The surface covered by this 89-residue minibinder, on a cupin type-2 domain-containing protein from Myxococcota, combines a patch of β-sheet with neighbouring loops. It presents leucines and prolines, charged side chains and exposed backbone. Everything said here about structure and binding comes from computational prediction, not measurement.

Target sequence: MVAPMRRIALTAFPLLALACGGAAPAGWTTPRSVELVGESDRPLAARTIVDEPGVRVLSIRIAPGGRLPEHVIPHPVCITAVAGEGTVLVDGEPHRLDGEHVVLVPTGQPHVVEPAPDQALLLVVHQLRGARGPDAP

Starting binder: GDFDFEDYEYYSFEHDGEKYFIFQNDDNEVALAFTSDESATPDDINGDDLIFVIGKTDDFEEVVAKLIYLLEKDYSDDKLVEALRKFLQ

The binder's first strand pairs with target E70 and V72 through the backbone of S12 and Y10. Its first helix lies across target R42, P43, L44 and L58. Each mutant is made from, and compared with, the template, meaning the best design so far. Residues belong to the binder unless marked as the target's.

F60→Y + E72→K, applied to the starting design, yields a looser predicted binder. Both helix positions keep their contacts, 60 grazing target R56 and 72 resting on target P43. Elsewhere, E9 loses its salt bridge to target R56 and E62 gains one to target R42. Neither mutation can be blamed alone.

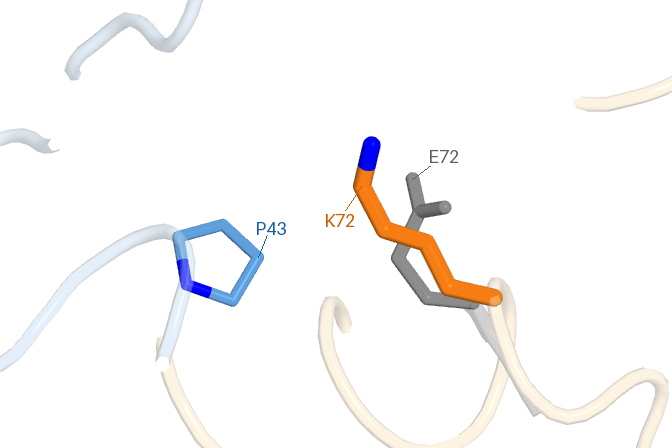
E72→K beside target P43, with the old side chain gray, the new one orange and target residues blue. Only one of the repeated predictions is pictured each time, with dashes for its possible hydrogen bonds; the text goes by what most predictions agree on, which may be fewer bonds.

In the presence of K66→E, predicted binding appears enhanced. The helix lysine has no steady partner on the target, whereas glutamate forms a salt bridge with target R42. Matching the arginine's charge probably explains the gain, and this mutant becomes the template.

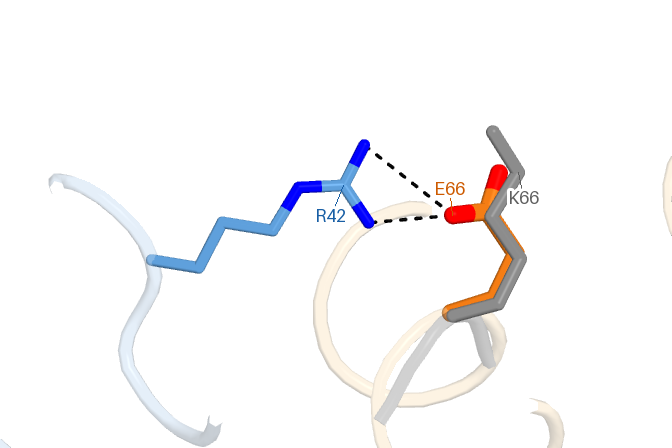
K66→E beside target R42.

The model suggests that Y8→V + E61→Q leaves affinity higher than before. Loop residue V8 brushes target V72 as well as P74. Q61 stays against target L58 but gives up the salt bridge to target R56, while E9 gains a hydrogen bond to target Q127. The contributions cannot be separated, and both mutations enter the template.

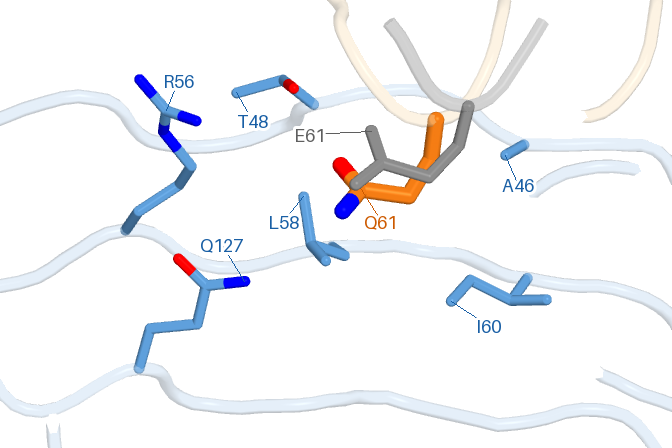
E61→Q among target R56, L58 and Q127.

Computed against the template, F60→L is strongly negative for binding. Neither side chain touches the target steadily, and the loss of E9's hydrogen bond to target Q127 seems too little to explain the drop. The ring may support the binder's own fold.

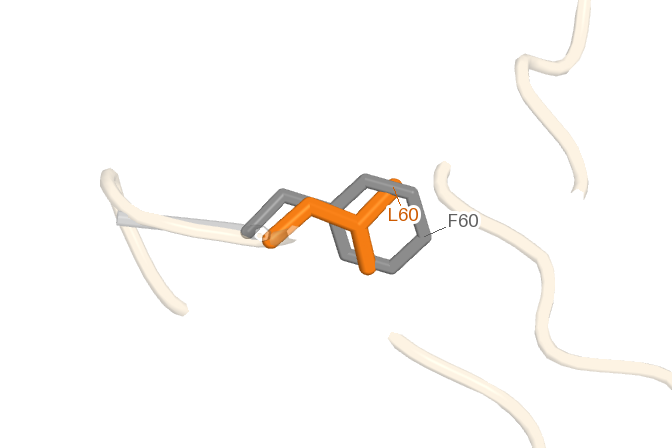
F60→L, with no target residue near enough to draw.

D58→F + Q61→I + I68→L + Y69→F yields a binder predicted to equal the template. F58 trades a backbone hydrogen bond with target T48, and a like-charge approach to target D51, for contact with target C20, A24 and P25. I61 covers more sheet, L68 shifts from target P43 to L44, and F69 stays on target R42. The added nonpolar contact brings no net benefit, and the template stands.

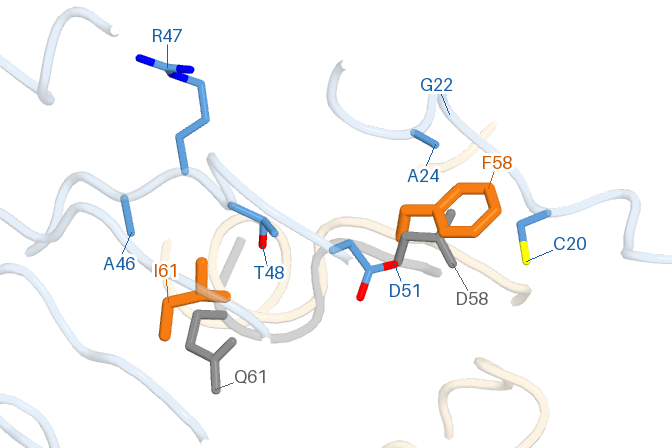
D58→F + Q61→I near target C20, A24, A46, R47, T48 and D51.

With D7→N + E9→T + A65→L + E66→M present, predicted binding appears greatly diminished. The mutant cannot be placed reliably, so its contacts are unknown. It removes the glutamates that engage target Q127 and R42 and enlarges the alanine facing target L44, any of which could contribute.

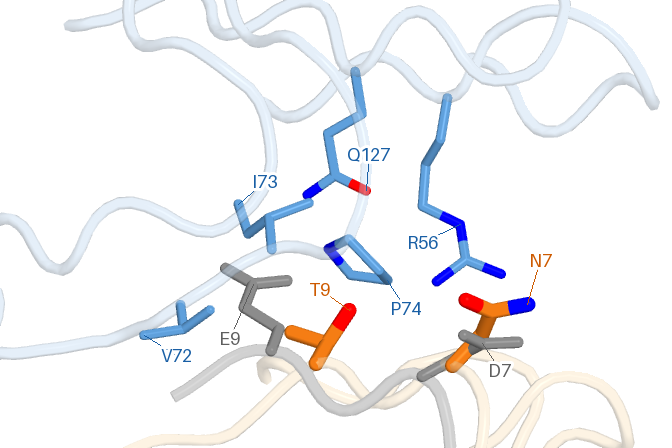
E9→T + D7→N, with target I73, P74 and Q127.

The model suggests that E66→F leaves affinity lower than before. The ring only skims target R42 and cannot replace the salt bridge, supporting the inference that charge is what makes E66 useful.

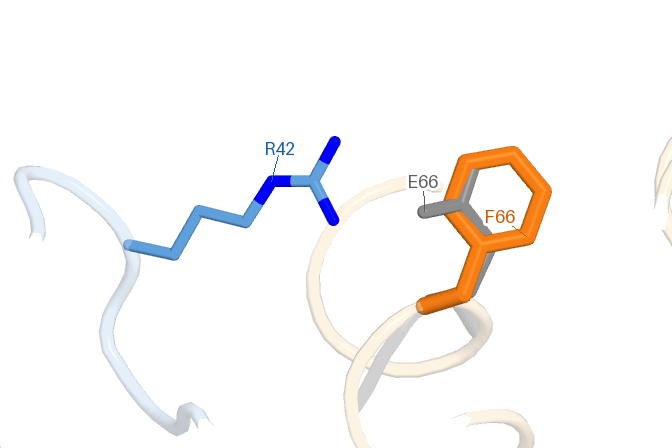
E66→F beside target R42.

For V8→K, the computed outcome is negative for binding. Both side chains make only glancing contact with target V72 and P74. Hydrogen bonds from E9 to target Q127 and from D58 to target T48 disappear, so the cost may be indirect.

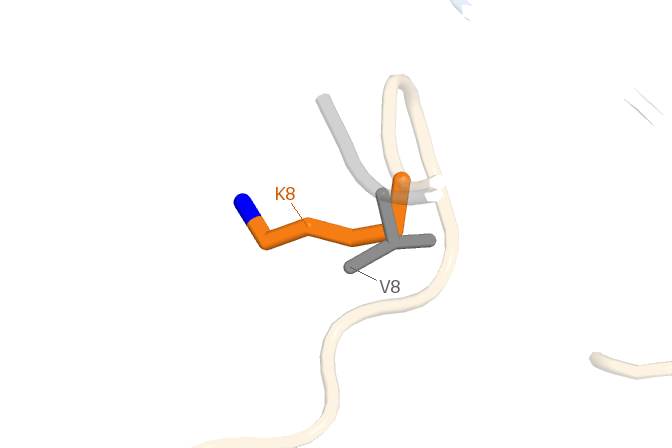
V8→K, with no target residue within drawing range.

E9→M + S12→K, applied to the template, yields a looser predicted binder. M9 keeps contact with target I73 and reaches target P74, but cannot retain the bond to target Q127. K12 preserves backbone pairing with target E70 and adds a salt bridge to it, while D58 loses its bond to target T48. A new ion pair evidently does not guarantee a gain.

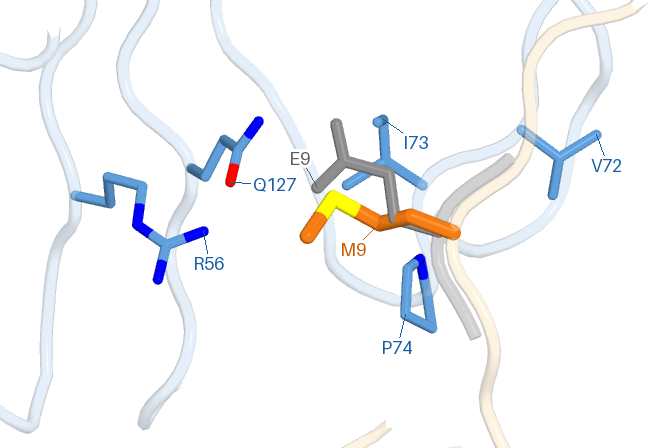
E9→M near target I73, P74 and Q127.

In the presence of D7→N + E9→M + I45→V + Q61→E, modelled binding appears enhanced. M9 again lies on target I73 and P74, and E61 recovers its salt bridge with target R56. Position 7 still only grazes target P74, and position 45 has no steady target contact. Methionine plausibly suits its nonpolar neighbours, but having appeared in both a loss and a gain, it cannot be singled out. All four mutations enter the template.

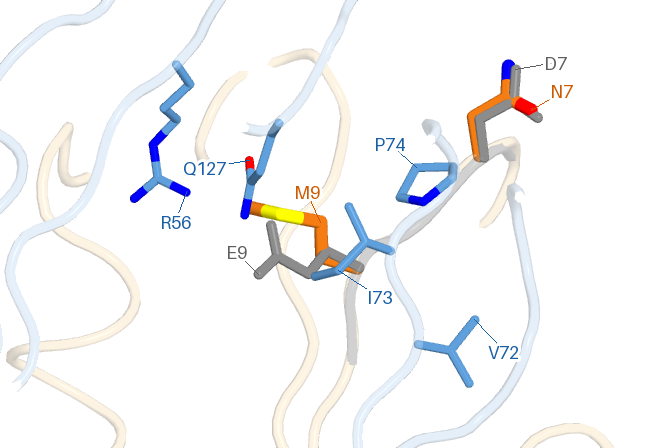
E9→M + D7→N near target V72, I73 and P74.

The model suggests that S12→D + E61→R + E66→L + E72→D leaves affinity far lower than before. No dependable arrangement of the complex emerges. In the template's geometry, the salt bridges to target R56 and R42 would vanish, R61 would face target R56 and D12 would adjoin target E70, making charge mismatch a likely cause.

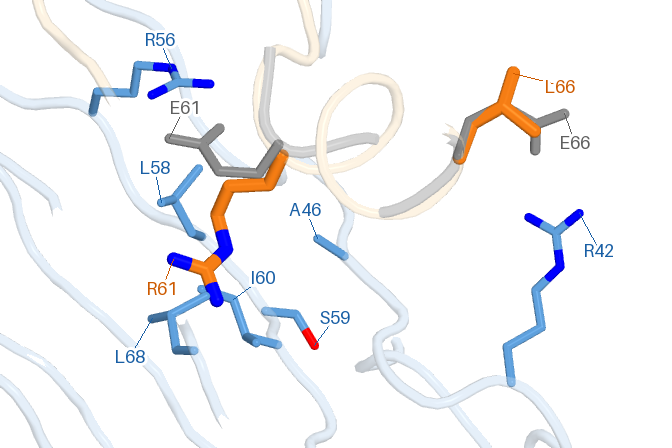
E61→R + E66→L laid onto the earlier design's pose, with target R42, R56 and L58.

Computed against the template, Y10→F is flat for binding and is not kept. Either residue rests on target V72 and pairs with its backbone, so the hydroxyl seems dispensable.

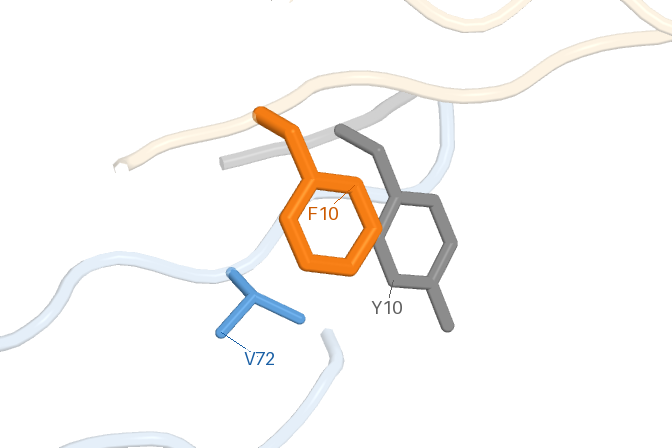
Y10→F beside target V72.

Y11→M yields a much looser predicted binder. Methionine touches the same target residues, L68, P69 and H71, although D59 loses a hydrogen bond to the backbone of target T48. A broad, rigid ring probably fills this site in a way that a flexible chain cannot.

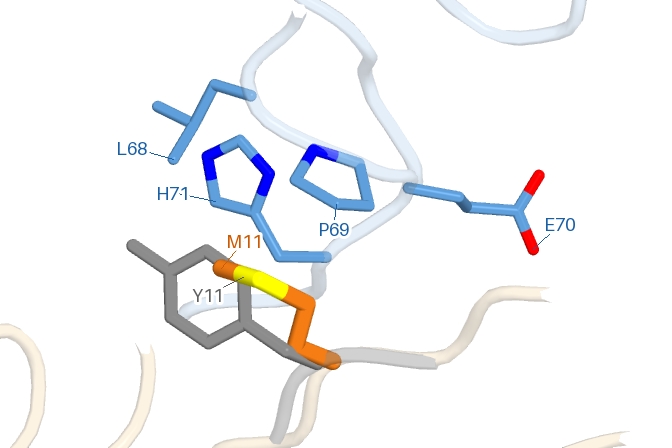
Y11→M against target L68, P69, E70 and H71.

With A65→I + Y69→D present, predicted binding appears diminished. I65 extends from target L44 to A45 and A46, and D69 replaces ring contact on target R42 with a salt bridge. Meanwhile M9 leaves target P74 and D58 loses its bond to target T48. Extra bulk may displace the helix, or the missing ring may matter.

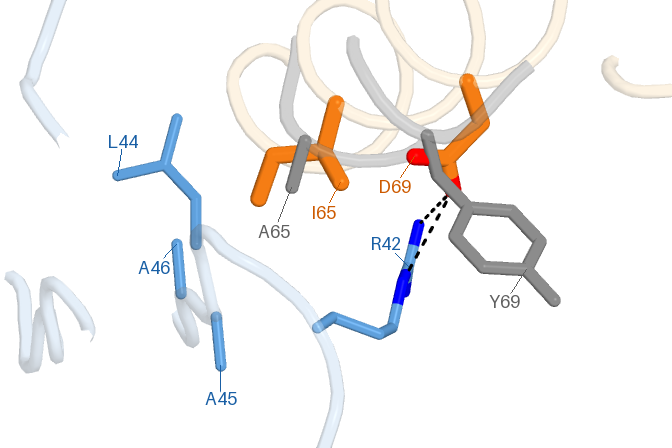
A65→I + Y69→D near target R42, L44, A45 and A46.

The model suggests that S12→T + D59→E + F60→R + Y69→N leaves affinity much lower than before. T12 and E59 preserve the hydrogen bonds to target E70 and T48, respectively. However, R60 brings positive charge near target R56, and N69 retains little contact with target R42. These two aromatic replacements are the likelier causes, though neither is isolated.

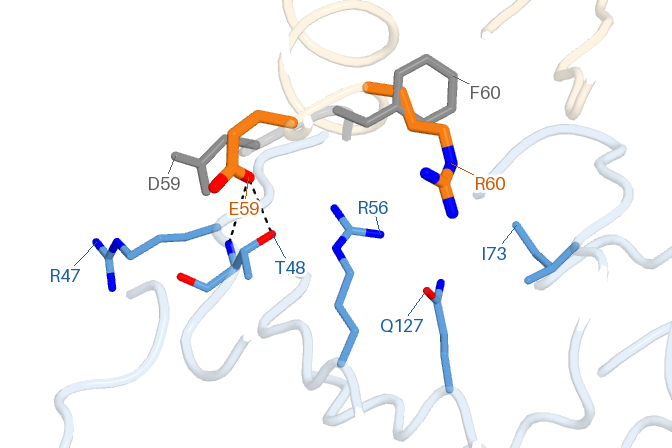
D59→E + F60→R near target R47, T48 and R56.

For D59→F, the computed outcome is flat for binding. This loop residue exchanges its hydrogen bonds with target T48 for nonpolar contact, while E62 picks up a bond to that residue's backbone, perhaps compensating. The template is unchanged.

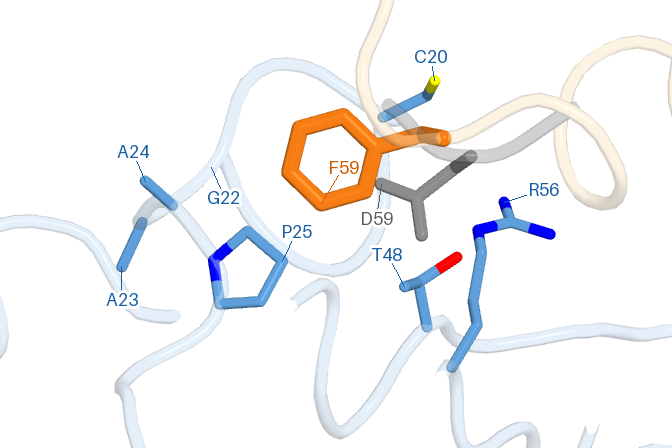
D59→F near target A24, P25, T48 and R56.

The best design overall carries D7→N + Y8→V + E9→M + I45→V + K66→E, with position 61 back to its original glutamate. It is predicted to bind far better than the starting design, through a confidently modelled interface.

Final binder: GDFDFENVMYYSFEHDGEKYFIFQNDDNEVALAFTSDESATPDDVNGDDLIFVIGKTDDFEEVVAELIYLLEKDYSDDKLVEALRKFLQ

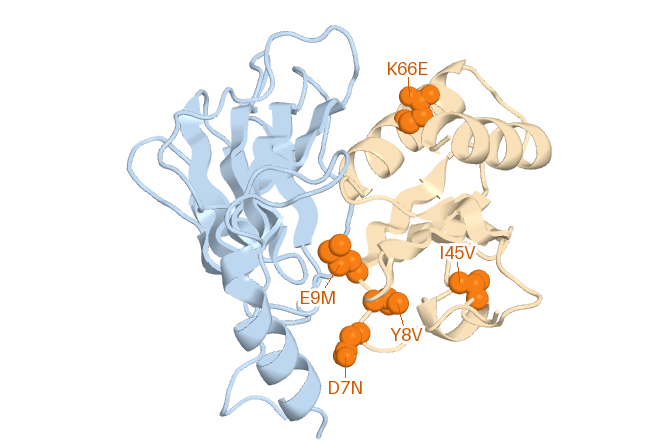
The final complex, with the target pale blue, the binder pale orange and side chains that differ from the start as orange spheres.

The predictions favor a strand that pairs with target V72 and E70 through positions 10 and 12, with tyrosine or phenylalanine at 10 and tyrosine at 11 against target L68, P69 and H71. The best design also sets methionine at 9 on target I73 and P74. Along the helix, they favor glutamate at 66 for target R42 and phenylalanine at 60, despite its scant target contact. Glutamate at 61 complements target R56, although glutamine and isoleucine are accommodated in combination with other mutations. Alanine at 65, a ring at 69 and serine at 12 look worth keeping, on the evidence of combined mutants only, while loop positions 58 and 59 seem more permissive.

The predictions argue against lysine at 8, positive charge facing the target's arginines, and swapping the rings at 11 or 60 for nonaromatic chains. Extra contacts, even salt bridges, do not by themselves signal a better design.